# Mutating a minibinder against FabZ

The target is 3-hydroxyacyl-[acyl-carrier-protein] dehydratase FabZ from Idiomarina loihiensis.

Target sequence: MKITESGFDIQGVLDLLPHRYPFLLIDRVIETNSKDSLHAIKNVTFNEPMFNGHFPAKPIFPGVLLLEAIAQACGLLGFKITESKKNANDLYLFAGIDNARFKRQVIPGDTVDFFVTFEKERRGIWKFTGRAEVDGDVACTAEIICARREV

Starting binder sequence: GLSEKARKKIEKNLRIFEEIYMPAIRMVEAIIATGDEKAIKEGIKAFFQFRKEMGERYGVSLFYFVAEDAENQ

Computed backbone of the complex, before any changes:
């Protein structure tokens, strides 16, 4: 999927997220309004390190890593939301995941679309919702909670 | 060399991924496969708490917004 005017490539992701190989799971941001929504993607390929042993007869992208990728996309949205604020030194920590649902397996050859939405902030607690889709079918949904300082 | 610090960080990351992170992933994936909603909720919670502790203990950048290991120290 092509990057829109508000999106960015892998270098833009690396500039915002601290994750590096092999923990970084987001390849591209397709678009964001920098306010409450972001669309990102990951291409799942067979030569990724989690497929060394998971599972030799049936390679399946781990469901918990779909959750991790959703959370990384939420982090990207959080950075985009805060870019326009004076408090550039704020730190945002992952605090939790709620209501995780897994609806289909993801396998090598899939492109996963991540759609994340900022829902609300109160006293430094940020709440997001997110989903992962493959070919328009929902694979995973979750609610992501982050804290703006160590909580 | 110029990128020697970066290369050592990637080697450390890969070792932690294979030796520590992947066993935890396999454990929680087995729980997810049970379909037991309560067990899955607790397994996911435990996995992400463990991941947080790993990031703090080994200096691996696993947090979404938190500053990385002191830039290539």
């Amino acid at each position: 999927m092509k990057i829109t005017e508000s999106g960015f490539d892998i270098q833009g992701v690396l500039d915002l997220l601290p994750h590096r190989y092999p923990f970084l799971l987001i390849d591209r941001v397709i678009e964001t309004n920098s306010k409450d929504s972001l669309h990102a993607i990951k291409n799942v390929t067979f030569n990724e390190p989690m497929f060394n042993g998971h599972f030799p007869a049936k390679p399946i992208f781990p469901g918990v890593l779909l959750l991790e990728a959703i959370a990384q996309a939420c982090g990207l949205l959080g950075f985009k939301i805060t870019e326009s604020k004076k408090n550039a030194n704020d730190l945002y920590l992952f605090a939790g995941i709620d209501n995780a649902r897994f609806k289909r397996q993801v396998i090598p050859g899939d492109t996963v679309d991540f759609f994340v939405t900022f829902e609300k902030e109160r006293r430094g607690i940020w709440k997001f919702t997110g989903r992962a889709e493959v070919d328009g079918d929902v694979a995973c949904t979750a609610e992501i909670i982050c804290a703006r300082r160590e909580v | 060399g110029l990128s020697e610090k970066a290369r050592k960080k990637i080697e450390k990351n890969l070792r932690i991924f294979e030796e520590i992170y992947m066993p935890a992933i396999r454990m929680v994936e087995a729980i997810i496969a049970t379909g037991d909603e309560k067990a899955i909720k607790e397994g996911i919670k435990a996995f992400f708490q463990f991941r947080k502790e790993m990031g703090e203990r080994y200096g691996v950048s696993l947090f979404y917004f938190v500053a990385e290991d002191a830039e290539n120290q």

All structures and effects here came from computational prediction, not measurement, and real binding may differ.

## Phe47 to Ser and Ser61 to Asn

These binder mutations left predicted binding unchanged. Phe47, in helix 2, had rested against the target's Val64, which the smaller serine hardly reached. In the binder's C-terminal loop, Asn61 gave up serine's contact with target Pro18 and only grazed His19. The pose shifted and other contacts dropped away, with no evident cost. The starting design remained the parent.

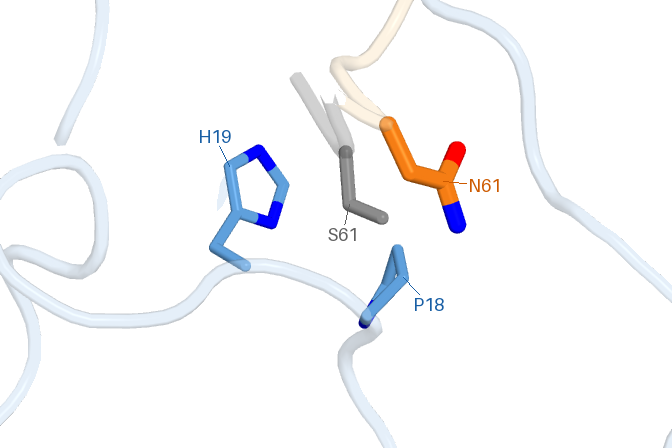
Ser61 to Asn near target Pro18 and His19, with the old side chain gray, the new one orange and target residues blue. Only one of the repeated predictions is pictured each time, with dashes for its possible hydrogen bonds; the discussion ignores those that don't recur across predictions.

## Ile16 to Val and Tyr64 to Gly

The pair was predicted to be harmless, though it was not kept. Binder position 16 only brushed target Phe23 either way. Glycine gave up Tyr64's packing against target His19, Ala71, Gln72 and Phe94, and its hydrogen bond to Glu68. The pose moved and the binder's Phe63 reached target Leu17 and His19, which may have compensated.

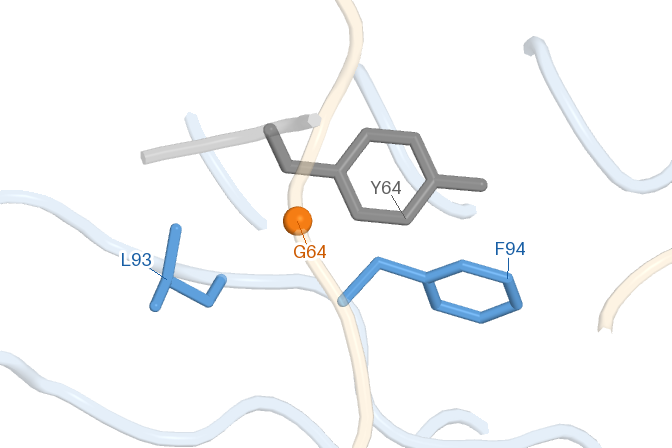
Tyr64 to Gly near target Leu93 and Phe94, with the old binder laid onto the new pose.

## Ile25 to Val and Phe63 to Asn

Predicted binding improved, and this variant became the parent. In helix 1, Val25 kept isoleucine's contacts with target Pro62, Val64 and Leu65. In the loop, Phe63 had leaned on target Leu93, whereas Asn63 only skimmed that strand. The binder's Arg26 also gained contact with target His54. Perhaps the smaller valine let the helix settle closer, but neither mutation was tested alone.

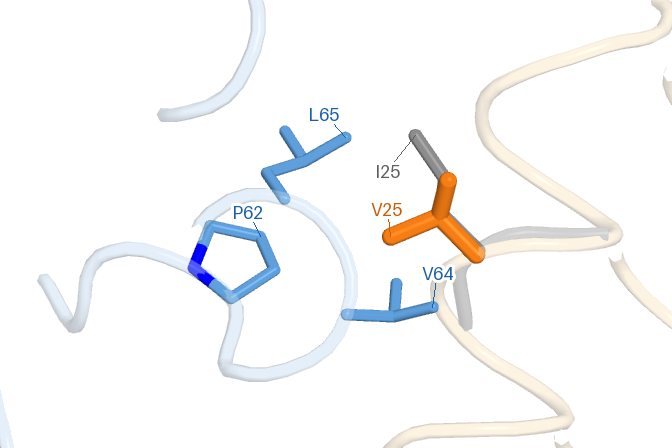
Ile25 to Val beside target Pro62, Val64 and Leu65.

## Ile40 to Ala and Leu62 to Arg

The result was a large predicted loss, with no reliable binding pose. The binder's Ile40 had scarcely met target Phe102, while Leu62 had packed against target Phe23 and made a backbone hydrogen bond to His19. A long, charged arginine may have suited that spot poorly, although the alanine could also have loosened the binder's own fold.

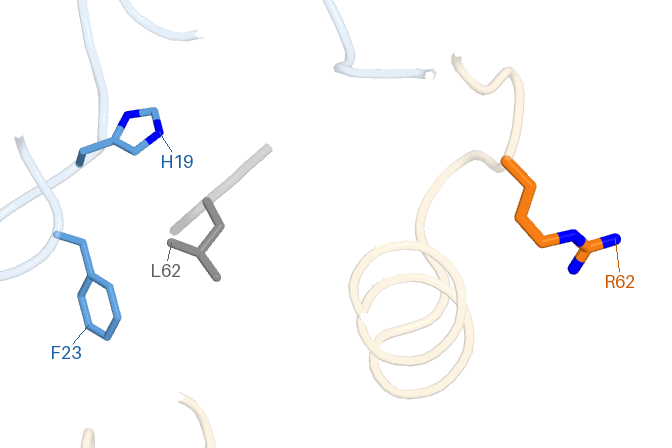
Leu62 to Arg near target His19 and Phe23, with the variant laid onto the parent's pose.

## Leu14 to Gln and Val60 to Leu

Both together were predicted to be tolerated, and the parent stayed. The binder's Gln14 kept only a faint version of leucine's contact with target Tyr21 and Pro22, suggesting that this packing was dispensable. Leu60 covered target Phe23 as valine had, and the binder's Phe65 picked up target Cys146.

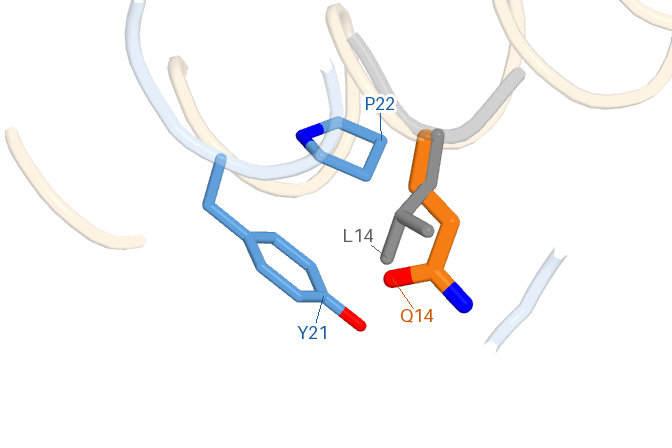
Leu14 to Gln beside target Tyr21 and Pro22.

## Ile10 to Lys and Arg51 to Leu

Predicted binding was essentially unchanged, so the parent was retained. The binder's Ile10 had touched target Tyr21, and Arg51 had formed a salt bridge with target Glu68. Neither replacement made a lasting contact. The salt bridge apparently contributed little, as can happen when pairing charges barely repays the cost of shedding their water.

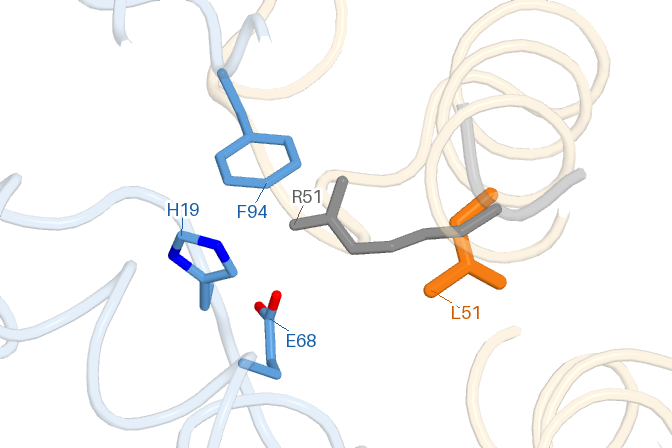
Arg51 to Leu near target His19, Glu68 and Phe94.

## Leu14 to Glu and Val25 to Leu

This combination was predicted to weaken binding and was dropped. The binder's Glu14 kept target Tyr21 but lost Pro22. Leu25 met the same residues as valine, yet binder Arg26 lost target His54 and binder Phe48 lost target Val64. Leucine branches farther from the backbone than valine or isoleucine and may have nudged the helices away, though the new charge could also have been responsible.

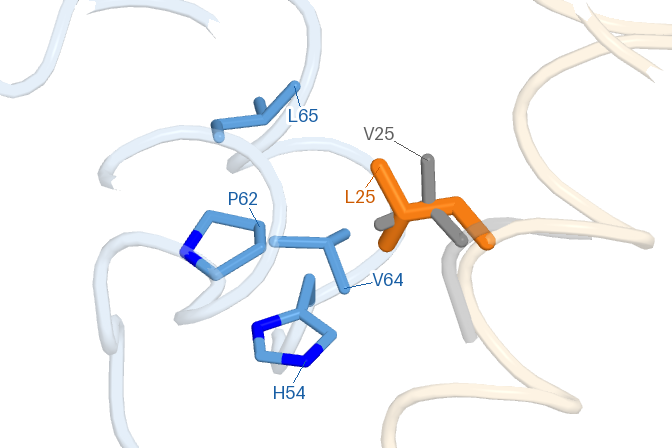
Val25 to Leu among target His54, Pro62, Val64 and Leu65.

## Val25 to Lys and Phe65 to Gln

Predicted binding was sharply reduced, and no dependable pose emerged. The binder's Val25 had sat against the nonpolar target residues Pro62, Val64 and Leu65, where lysine's charge would be costly to bury. Phe65 only grazed target Pro18 and Tyr92 in this parent, making the lysine the likelier cause.

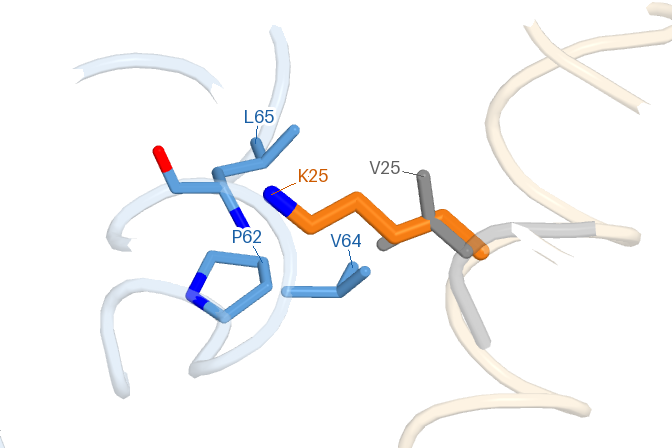
Val25 to Lys near target Pro62, Val64 and Leu65, with the variant laid onto the parent's pose.

## Ile44 to Met and Glu68 to Arg

These mutations were predicted to be harmful. In helix 2, Met44 kept target Leu67 and Phe102 and added Val64, while binder residue 68 moved from target Leu91 to Phe79. Elsewhere, the binder's Val25 lost target Leu65, and Leu62 lost its backbone hydrogen bond to target His19. Those disturbances may have outweighed methionine's extra reach.

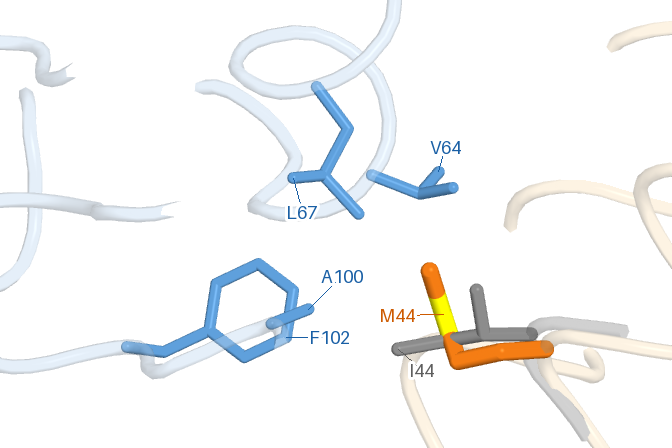
Ile44 to Met among target Val64, Leu67, Ala100 and Phe102.

## Glu29 to Val and Phe48 to Lys

The pair was predicted to be severely damaging, leaving no credible pose. The binder's Glu29 had hydrogen bonded to the backbone of target Gly63 and Val64, which a valine side chain cannot do. Phe48 had packed against target Val64, Leu67, Glu68, Phe94 and Ile97, a mostly hydrophobic surface ill suited to lysine. Either change could have been enough.

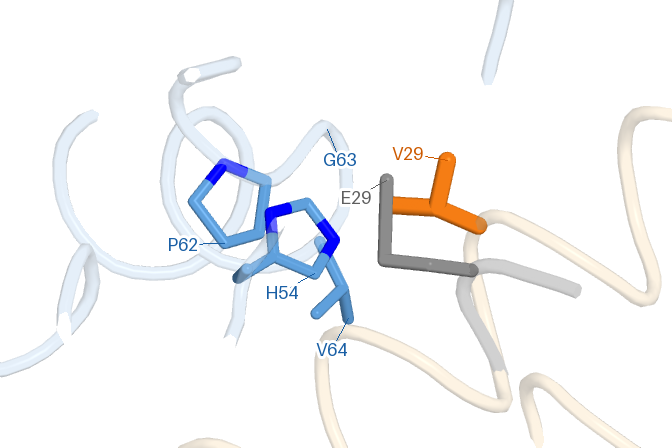
Glu29 to Val near target His54, Pro62, Gly63 and Val64, with the variant laid onto the parent's pose.

## Tyr21 to Trp and Met22 to Leu

A predicted loss followed, and the parent stayed. The binder's Trp21 still met target Phe23 and Leu65, and Leu22 still met target Met50. The contacts offered no explanation, although a bulkier ring or a less flexible side chain might have fitted less comfortably.

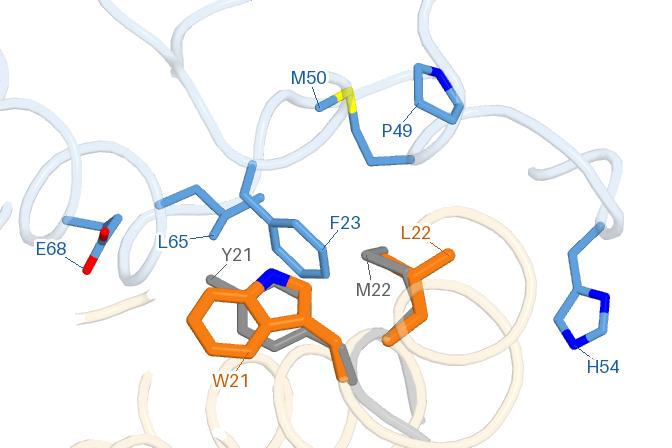
Tyr21 to Trp and Met22 to Leu near target Phe23, Pro49, Met50, His54, Leu65 and Glu68.

## Tyr21 to His and Phe65 to His

The two histidines made no real difference to predicted binding and were not kept. The binder's His21 held target Phe23 but lost Leu65, and Arg26 slipped off target His54. His65 lay against target Leu91. Since Phe65 was only loosely engaged in this parent, there was probably little to lose there.

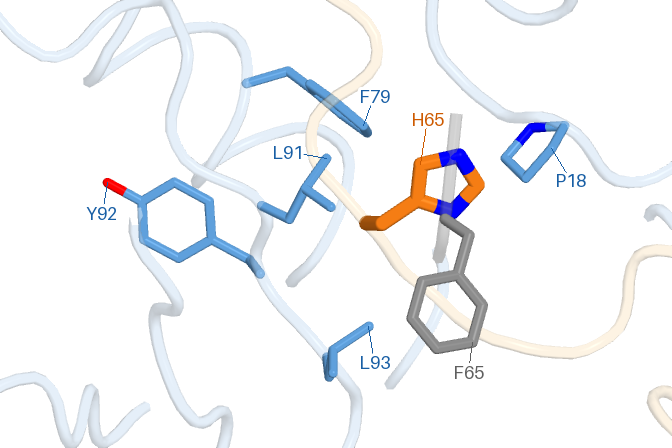
Phe65 to His near target Pro18, Phe79, Leu91, Tyr92 and Leu93.

## Phe17 to Tyr and Tyr64 to Met

This variant was predicted to be tolerated but did not replace the parent. The binder's Tyr17 preserved the ring's contacts with target Pro22, Phe23, Pro49 and Met50, adding a hydrogen bond to the Met50 backbone. Met64 lost tyrosine's packing, while the neighboring Phe65 gained target Cys146 and a backbone hydrogen bond with Tyr92. Gains and losses may have balanced.

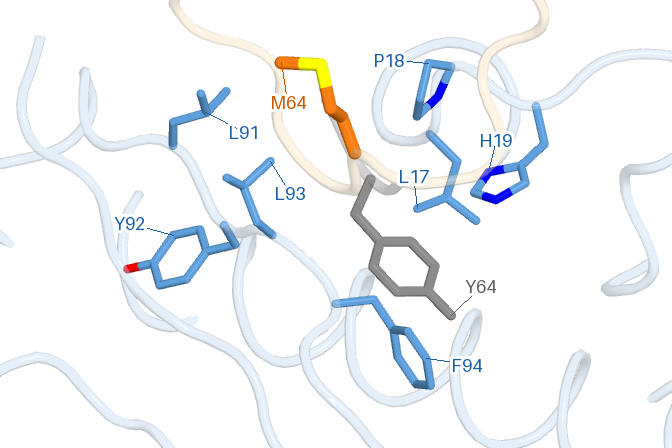
Tyr64 to Met near target Leu17, Pro18, His19 and Leu91 through Phe94.

## Phe17 to Gln and Ile32 to Val

Together these were predicted to weaken binding greatly. The binder's Gln17 no longer reached target Met50, the pose shifted, and Val25 lost target Leu65. Val32 still touched target Phe102 as isoleucine had. With tyrosine tolerated at position 17, the missing aromatic ring seemed the more probable cause.

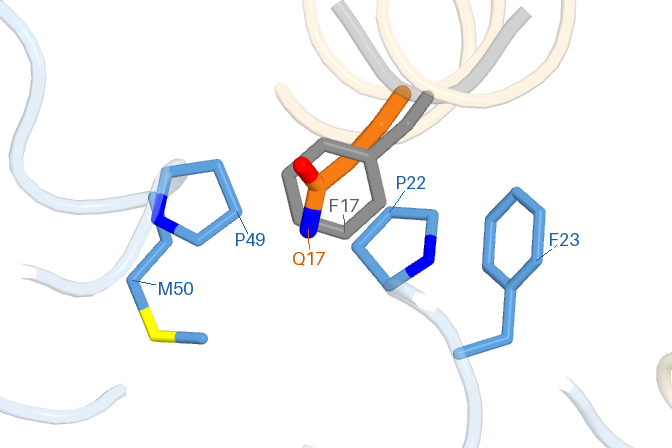
Phe17 to Gln beside target Pro22, Phe23, Pro49 and Met50.

## Tyr64 to Pro and Ala67 to Pro

The prolines were predicted to be advantageous, making this the new parent. The binder's Pro64 kept target His19, Ala71 and Gln72 while letting go of Phe94. Pro67 reached target Phe79, where alanine had had no stable partner. Between them, the binder's Phe65 gained target Phe94, Phe128 and Ile144. Proline restricts the backbone, so the pair may have held the loop in a shape that seated this ring in a hydrophobic pocket.

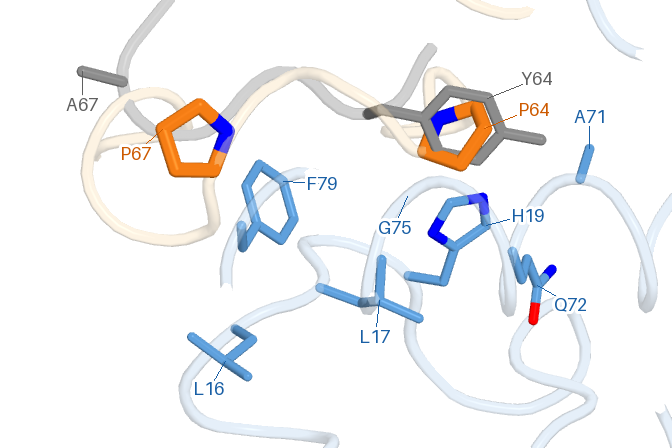
Tyr64 to Pro and Ala67 to Pro near target Leu16, Leu17, His19, Ala71, Gln72, Gly75 and Phe79.

## Asn13 to Phe and Phe65 to Leu

Predicted binding was heavily reduced. The binder's Phe13 touched target Arg20 and Phe23 but could not replace asparagine's hydrogen bond to the backbone of target Tyr21. Leu65 kept target Gly75, Tyr92 and Cys146 but lost Cys74, Phe94, Phe128 and Ile144, and the binder's Pro67 came off target Phe79. Position 65 had accepted histidine when loosely engaged, but now probably needed the full phenyl ring. The lost hydrogen bond may have mattered as well.

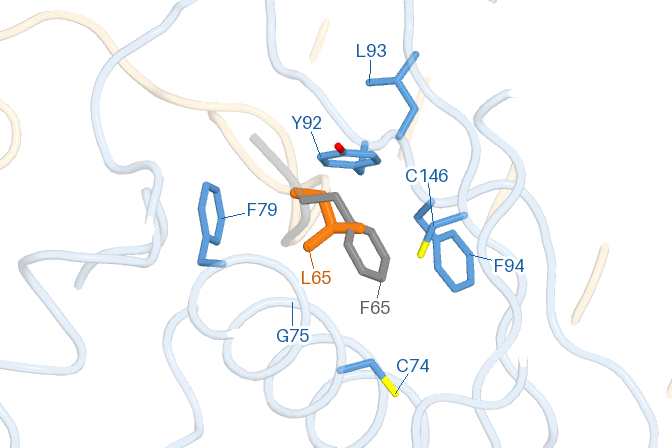
Phe65 to Leu among target Cys74, Gly75, Phe79, Tyr92, Leu93, Phe94 and Cys146.

## The best design

The best design carried Ile25 to Val, Phe63 to Asn, Tyr64 to Pro and Ala67 to Pro. Its predicted binding was greatly improved over the start, and its interface was modelled with confidence.

Final binder sequence: GLSEKARKKIEKNLRIFEEIYMPAVRMVEAIIATGDEKAIKEGIKAFFQFRKEMGERYGVSLNPFVPEDAENQ

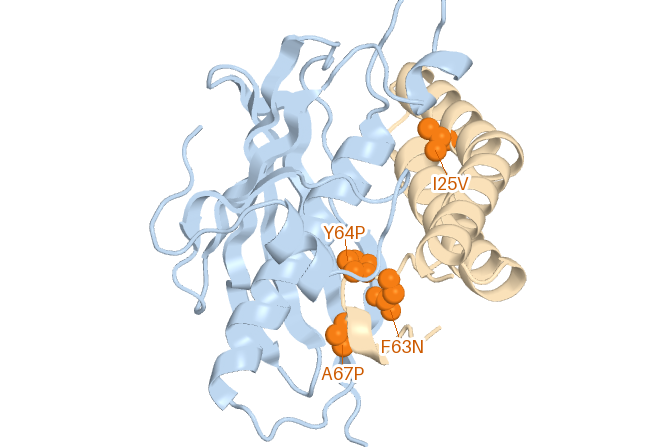
The final complex, with the target pale blue, the binder pale orange and side chains that differ from the start as orange spheres.

## What FabZ wants from a binder

Every mutation was tested in a pair, so preferences at single positions are inferences. On the binder's helices, the predictions favored an aromatic ring at 17 against target Pro22, Phe23, Pro49 and Met50, a compact beta-branched residue at 25 against Pro62, Val64 and Leu65, and phenylalanine at 48 against Leu67, Phe94 and Ile97. They also supported keeping the binder's Asn13 and Glu29, which hydrogen bonded to the target's backbone.

In the binder's loop, they favored leucine at 62 against target Phe23, and prolines at 64 and 67 around a Phe65 that reached target Phe94, Phe128 and Ile144. Binder positions 10, 47, 51 and 61 appeared forgiving.

The changes to avoid, by these predictions, were positive charges at binder positions 25, 48 and 62, removal of the ring at 17 or at a well-seated 65, and loss of those hydrogen bonds. Even conservative swaps at 21, 22, 25 and 44 appeared in variants with reduced predicted binding, so shape probably mattered along with hydrophobicity.